Scientist: The target is a histone deacetylase interacting domain-containing protein from Brassicaceae, possibly just one domain of it.

Target sequence: MDGEGSKPKANIDDAYAYLRTVKDKFHNDHDKYDKFLAIMNNFEARRIDKAHCIIEVRELFKGHQDLISGFNKFLPESLEISCGPT

Starting nanobody, numbered sequentially along the chain: QVQLVESGGGLVQAGGSLRLSCAASGSTHGILIMGWYRQAPGKQRELVAAIGILGLLEYADSVKGRFTLSRDNAKNTVYLQMNSLKPEDTAVYYCNVYNYHDYWGQGTQVTVSS

Colleague: All the structures and binding outcomes here are computed predictions, not measurements.

Scientist: What happens if the binder takes leucine 32 to isoleucine, glutamate 58 to isoleucine and tyrosine 98 to alanine?

Colleague: Leu32 rests on the target's Leu19, Leu37 and Met40, Glu58 hydrogen-bonds to its Ile12 backbone, and Tyr98 lies against its Tyr16 and Leu19. The variant is expected to reduce affinity sharply. No reliable pose emerges, so blame cannot be assigned, and the starting design remains the parent.

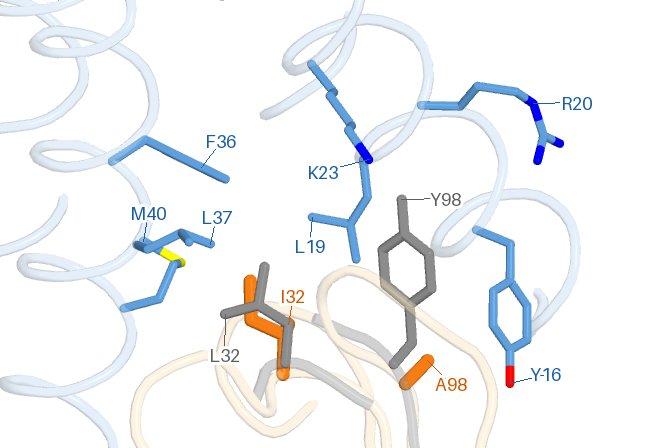
Leucine 32 to isoleucine and tyrosine 98 to alanine near target Tyr16, Leu19 and Met40, with old side chains gray, new ones orange and target residues blue. These views use one predicted model apiece and draw its polar contacts as dashes; a bond that most other predictions lack is treated as absent in the text.

Scientist: And glutamate 58 to aspartate alone, shortening the side chain that bonds to the target's Ile12?

Colleague: Affinity is expected to stay about the same. Asp58 keeps that bond and also touches target Asn11, so the shorter acid seems able to do the same job. The parent stays.

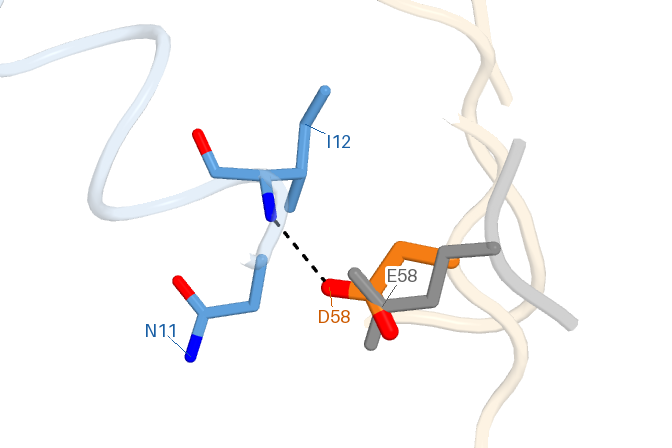
Glutamate 58 to aspartate beside target Asn11 and Ile12.

Scientist: What about isoleucine 31 to leucine, in CDR1?

Colleague: Ile31 has no consistent contact with the target, and no real change in affinity is expected. Leu31 makes none either, and is not adopted.

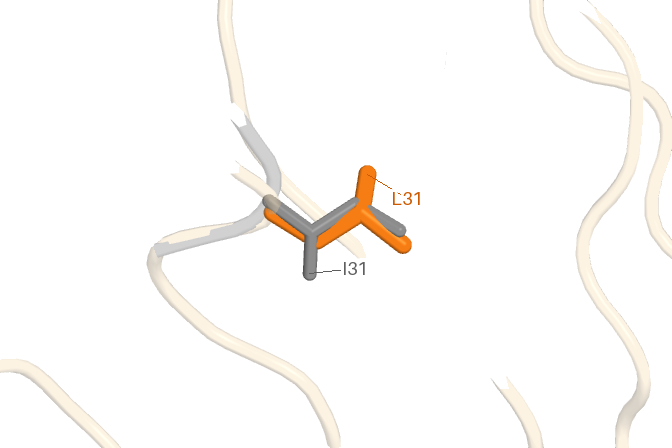
Isoleucine 31 to leucine, with no target residue close enough to show.

Scientist: How does glycine 52 to leucine fare in CDR2?

Colleague: Gly52 only grazes the target's Ile12 and Glu44. This substitution is expected to enhance affinity, and the variant becomes the parent. Leu52 settles against target Asn11 and Ile12, probably burying surface that glycine leaves uncovered. Its neighbors adjust: binder Leu47 gains contact with Ile12, while Ala50 and Leu56 lose it.

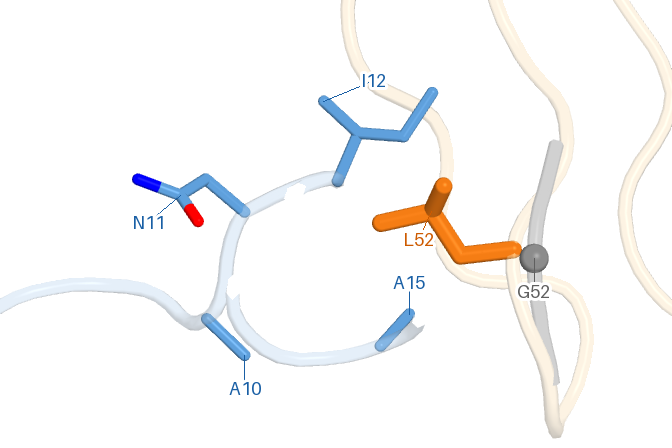
Glycine 52 to leucine among target Ala10, Asn11, Ile12 and Ala15.

Scientist: Suppose we add isoleucine 53 to leucine, glycine 55 to aspartate and asparagine 99 to glutamine.

Colleague: Ile53 touches the target's Tyr18, Leu19 and Phe74, Gly55 brushes its Phe43, and Asn99 has no steady partner. Together they are expected to enhance affinity, and all are carried forward. Leu53 also reaches target Met40, Asp55 forms a salt bridge with Arg46, and Gln99 makes a backbone hydrogen bond with Tyr33. Closer packing and the charge pair may both help, but their shares cannot be separated.

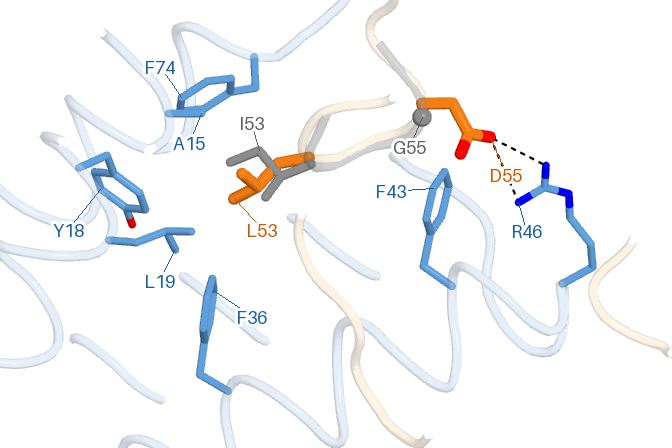
Isoleucine 53 to leucine and glycine 55 to aspartate near target Tyr18, Leu19, Phe43 and Arg46.

Scientist: Then glycine 30 to tyrosine, leucine 56 to lysine and glutamine 99 to tryptophan?

Colleague: Gly30 and Gln99 make backbone hydrogen bonds with the target's Asn41 and Tyr33, respectively, and Leu56 contacts its Lys9, Ala10 and Phe74. The set is expected to reduce affinity greatly and is dropped. Tyr30 leans on target Leu37 and Asn41, but both backbone bonds vanish, and Lys56 loses Lys9. Bulky rings may displace the loops, and the two lysines may repel each other.

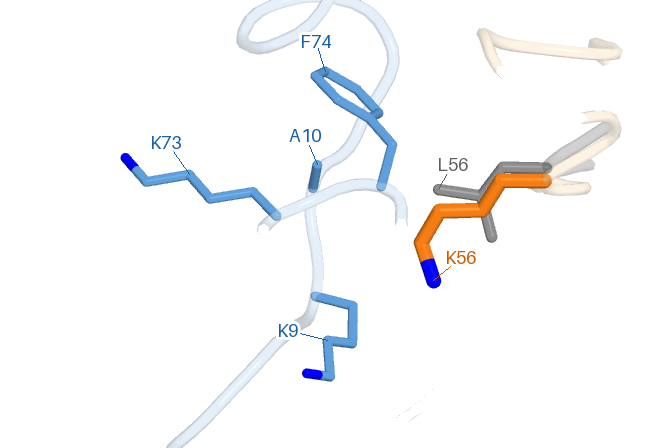
Leucine 56 to lysine near target Lys9, Ala10, Lys73 and Phe74.

Scientist: What does aspartate 102 to tyrosine do in CDR3?

Colleague: Asp102 touches the target's Tyr16 and hydrogen-bonds to it. The substitution is expected to reduce affinity, so aspartate stays. Tyr102 keeps the contact without the bond, suggesting that a polar partner matters more here than a large ring.

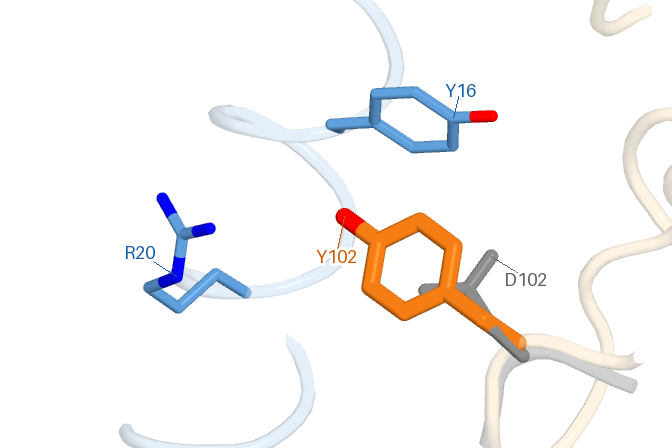
Aspartate 102 to tyrosine beside target Tyr16 and Arg20.

Scientist: And histidine 29 to serine?

Colleague: His29 only skims the target's Asn41. Affinity is expected to hold roughly steady. Ser29 gains a hydrogen bond to Asn41, but such a bond may merely replace one to water. The parent is unchanged.

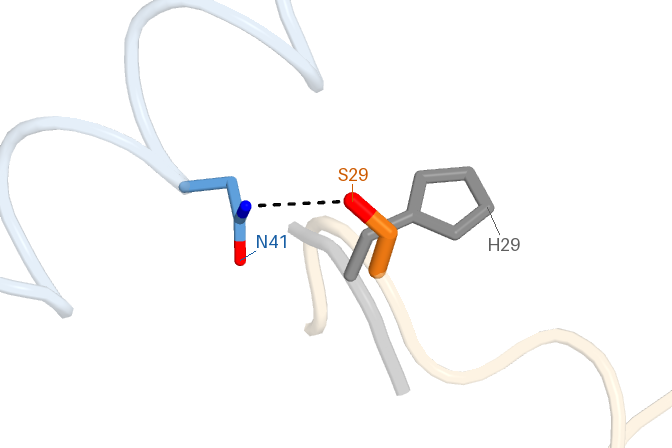
Histidine 29 to serine beside target Asn41.

Scientist: Consider leucine 32 to phenylalanine, leucine 54 to phenylalanine and glutamate 58 to proline.

Colleague: Leu32 meets the target's Leu19, Phe36, Leu37 and Met40, and Leu54 nestles among its Met40, Phe43, Phe71, Phe74 and Leu75. Glu58 bonds to its Ile12 backbone. This variant is expected to reduce affinity severely and is discarded. Both rings find extra neighbors, but Phe54 loses target Phe74, and Pro58 has no stable contact. The rings may be too large, or the lost bond may dominate.

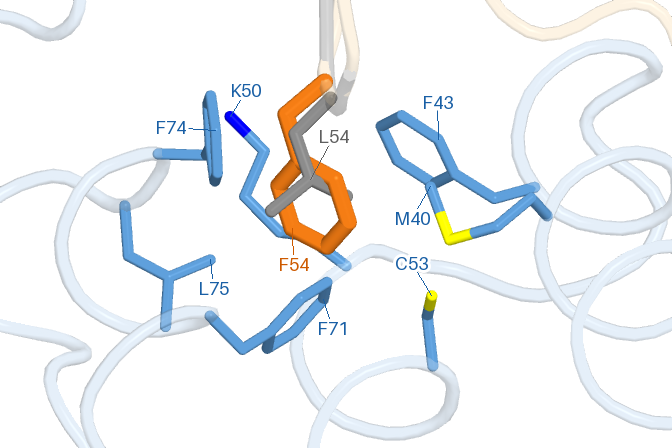
Leucine 54 to phenylalanine among target Met40, Phe43, Phe71, Phe74 and Leu75.

Scientist: How about histidine 29 to serine, leucine 53 to isoleucine and tyrosine 98 to phenylalanine?

Colleague: His29 grazes target Asn41, Leu53 contacts Tyr18, Leu19, Met40 and Phe74, and Tyr98 now hydrogen-bonds to Lys23 besides touching Tyr16 and Leu19. The combination is expected to reduce affinity, so the parent stands. Ser29 finds no partner, Ile53 trades target Tyr18 for Phe71, and Phe98 lacks the hydroxyl for the Lys23 bond. Since Ser29 alone is neutral, the other two are likelier causes.

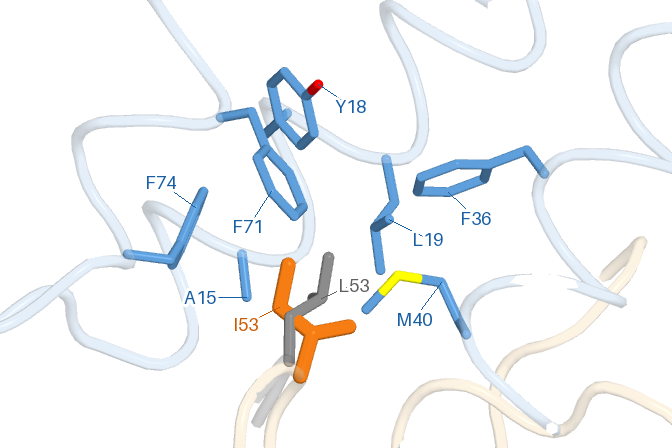
Leucine 53 to isoleucine near target Tyr18, Leu19, Met40, Phe71 and Phe74.

Scientist: What if leucine 53 to isoleucine comes with aspartate 55 to proline and tyrosine 98 to leucine?

Colleague: Leu53 and Tyr98 have the contacts just described, and Asp55 touches the target's Phe43 and pairs with its Arg46. These substitutions are expected to reduce affinity drastically, and none is kept. There is no trustworthy pose to explain it, though proline cannot form the salt bridge and might distort CDR2.

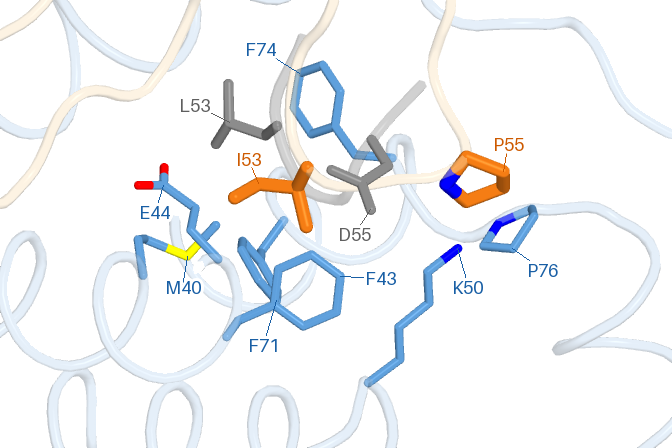
Leucine 53 to isoleucine and aspartate 55 to proline, overlaid on the parent's pose near target Met40, Phe43 and Phe74.

Scientist: What about glutamate 58 to histidine alone?

Colleague: Glu58 touches the target's Asn11 and Ile12 and bonds to the latter's backbone. Histidine is expected to reduce affinity and is rejected. It only brushes Asn11, and the lost hydrogen bond is the likely cost.

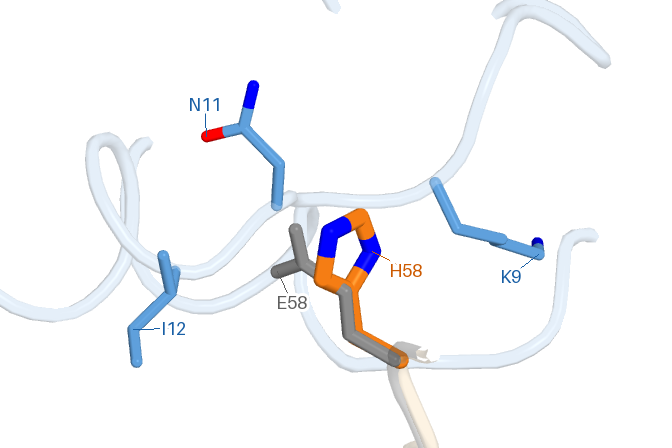
Glutamate 58 to histidine near target Lys9, Asn11 and Ile12.

Scientist: And glutamate 58 to tryptophan, facing those same target residues?

Colleague: That too is expected to reduce affinity, so glutamate remains. Trp58 lies against target Asn11 but makes no bond to Ile12. The site appears to favor a carboxylate, which can accept a hydrogen bond from the backbone NH.

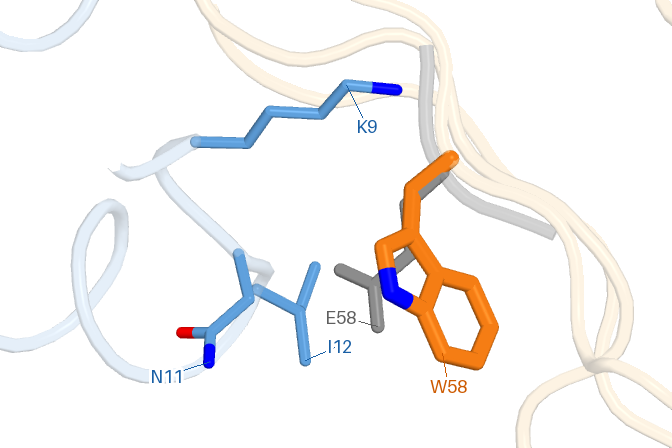
Glutamate 58 to tryptophan near target Lys9, Asn11 and Ile12.

Scientist: How does asparagine 96 to phenylalanine do?

Colleague: Asn96 has only a glancing contact with the target's Tyr16. Affinity is expected to be essentially unchanged, and the parent is retained. Phe96 reaches target Ile12, perhaps adding little because other binder residues already cover it.

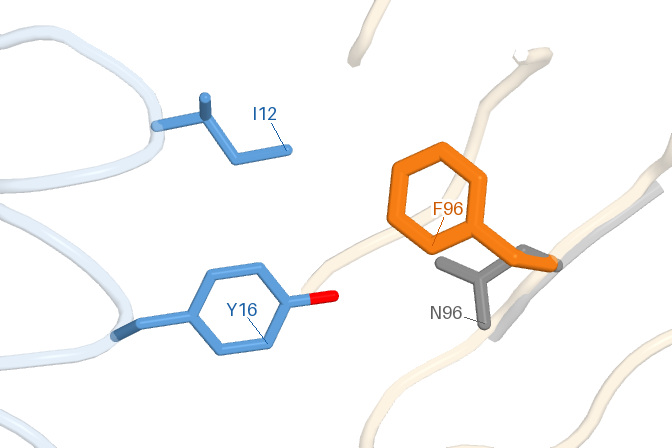
Asparagine 96 to phenylalanine near target Ile12 and Tyr16.

Scientist: Take glycine 30 to histidine, leucine 52 to tryptophan and leucine 57 to aspartate.

Colleague: Gly30 and Leu57 make backbone hydrogen bonds with the target's Asn41 and Lys9, respectively, and Leu52 covers its Asn11, Ile12 and Ala15. The variant is expected to reduce affinity substantially and is set aside. Asp57 gains a salt bridge with Lys9, and Trp52 keeps leucine's partners, but His30 loses the Asn41 bond. Binder Leu32, Ile33 and Leu53 also shed contacts, so added bulk may be disturbing the central packing.

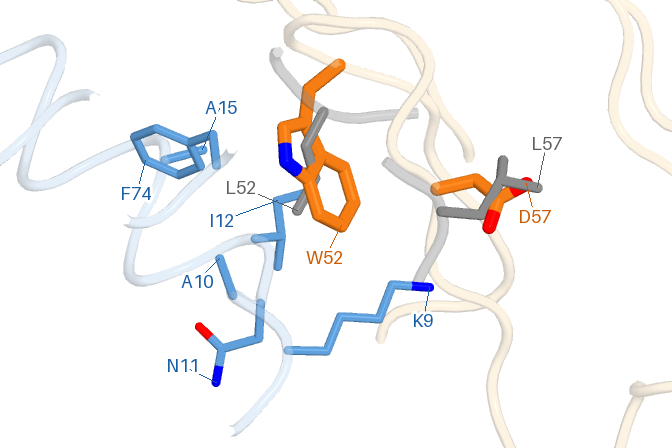
Leucine 52 to tryptophan and leucine 57 to aspartate near target Lys9, Asn11, Ile12 and Ala15.

Scientist: And leucine 32 to isoleucine with leucine 52 to phenylalanine and asparagine 96 to tyrosine?

Colleague: Leu32 sits on the target's Leu19, Phe36, Leu37 and Met40, Leu52 on its Asn11, Ile12 and Ala15, and Asn96 skims its Tyr16. This set is expected to reduce affinity and is not carried forward. Tyr96 hydrogen-bonds to Tyr16 and Phe52 adds target Ala10, but Ile32 loses Phe36, and binder Gly30 loses its Asn41 bond. A poorer CDR1 fit could outweigh the gains.

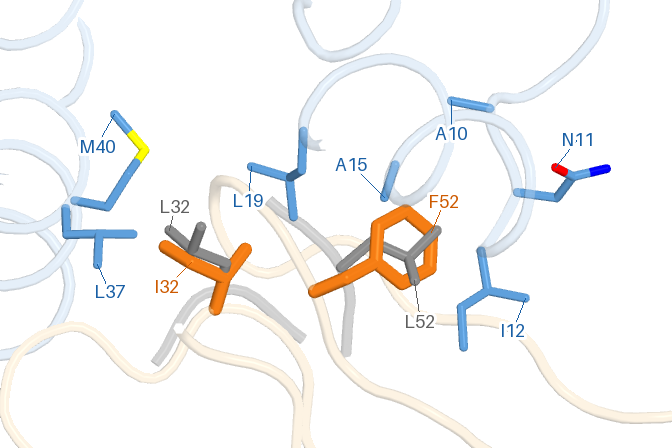
Leucine 32 to isoleucine and leucine 52 to phenylalanine near target Ile12, Ala15, Leu19 and Met40.

Scientist: What of isoleucine 31 to leucine, tyrosine 98 to serine and tyrosine 100 to arginine?

Colleague: Ile31 now grazes target Glu44, and Tyr98 contacts Tyr16, Leu19 and Lys23. Tyr100 touches target Tyr33 and Leu37, hydrogen-bonds to Asp34, and bonds through its backbone to Lys23. Little change in affinity is expected, so the parent stays. Arg100 forms a salt bridge with Asp34 and Leu31 a backbone hydrogen bond with Glu44, while Ser98 keeps only Tyr16 and binder Asp102 lets go of it. Gains and losses may cancel.

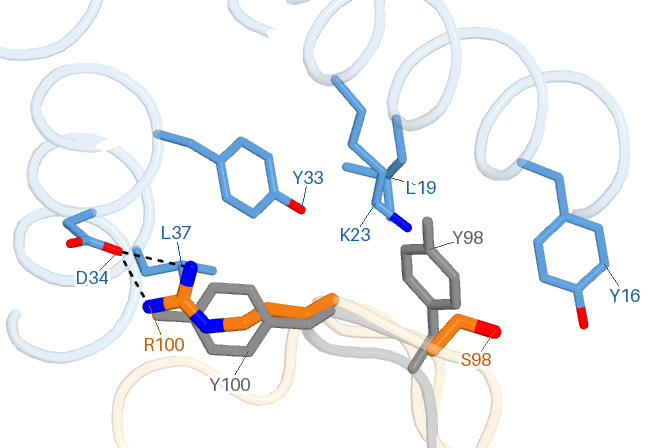
Tyrosine 100 to arginine and tyrosine 98 to serine near target Tyr16, Lys23, Tyr33 and Asp34.

Scientist: What happens with isoleucine 33 to glutamine?

Colleague: Ile33 fits against the target's Ala15, Tyr16 and Leu19. The substitution is expected to reduce affinity, so isoleucine is kept. Gln33 abandons them for target Ile12, and binder Gly30 loses its Asn41 bond. A polar amide probably suits this hydrophobic patch poorly.

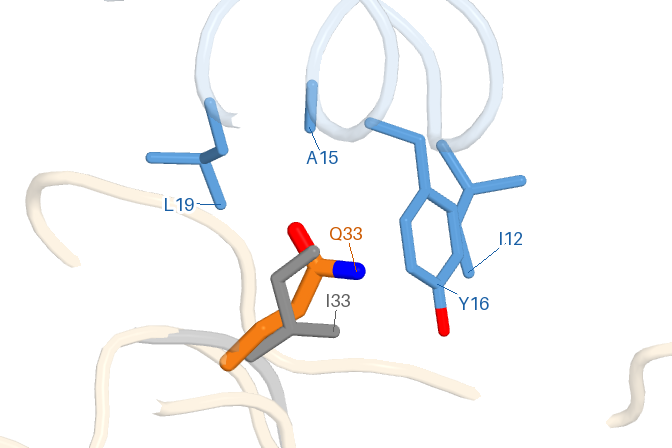
Isoleucine 33 to glutamine near target Ile12, Ala15, Tyr16 and Leu19.

Scientist: And isoleucine 31 to leucine, glutamate 58 to aspartate and tyrosine 100 to arginine together?

Colleague: Ile31 brushes target Glu44, Glu58 contacts Asn11 and Ile12, and Tyr100 engages Lys23, Tyr33, Asp34 and Leu37. The variant is expected to enhance affinity and becomes the parent. Leu31 makes its backbone bond with Glu44, Asp58 preserves the Ile12 bond, and Arg100 keeps tyrosine's partners while forming a salt bridge with Asp34. That charge pair may help now that Tyr98 is retained, but no variant isolates it.

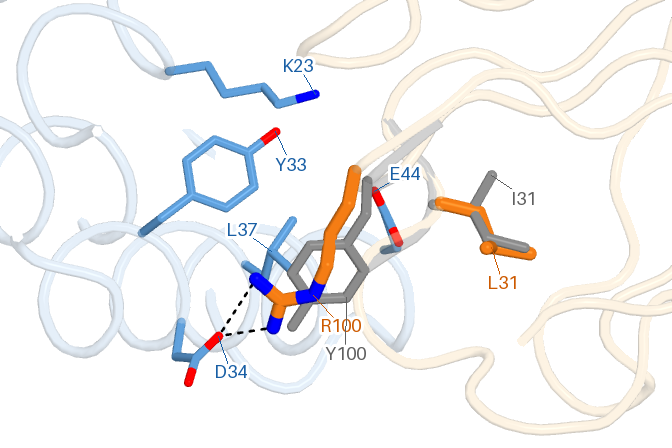
Tyrosine 100 to arginine and isoleucine 31 to leucine near target Lys23, Tyr33, Asp34, Leu37 and Glu44.

Scientist: Which design is best overall?

Colleague: That last one, carrying Leu31, Leu52, Leu53, Asp55, Asp58, Gln99 and Arg100. It has a confidently predicted interface and is expected to enhance affinity greatly over the starting design.

Final sequence: QVQLVESGGGLVQAGGSLRLSCAASGSTHGLLIMGWYRQAPGKQRELVAAILLLDLLDYADSVKGRFTLSRDNAKNTVYLQMNSLKPEDTAVYYCNVYQRHDYWGQGTQVTVSS

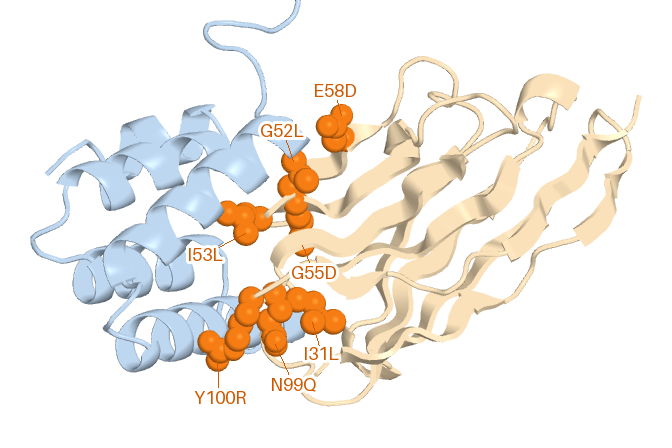
The final complex, with the target pale blue, the binder pale orange and side chains that differ from the start as orange spheres.

Scientist: So what does this target want from a binder?

Colleague: The predictions favor medium-sized aliphatic side chains against its hydrophobic helical surface. Binder Leu32, Ile33, Leu53 and Leu54 cover the region around target Leu19, Met40 and Phe74, and Leu52 fills in beside Ile12 and Ala15.

Around that core, they favor matched polar partners: an acid at binder position 58 for the target's Ile12 backbone, and Asp102 for its Tyr16. Binder Asp55, Arg71 and Arg100 pair with target Arg46, Glu44 and Asp34, respectively, though none is tested alone.

They disfavor glutamine at binder position 33 and rings at 58 or 102. Rings at 30, 32, 52 or 54 and proline at 55 also look risky, but that evidence comes only from combined substitutions. An extra contact seems to be worth little if it costs the packing and hydrogen bonds already in place.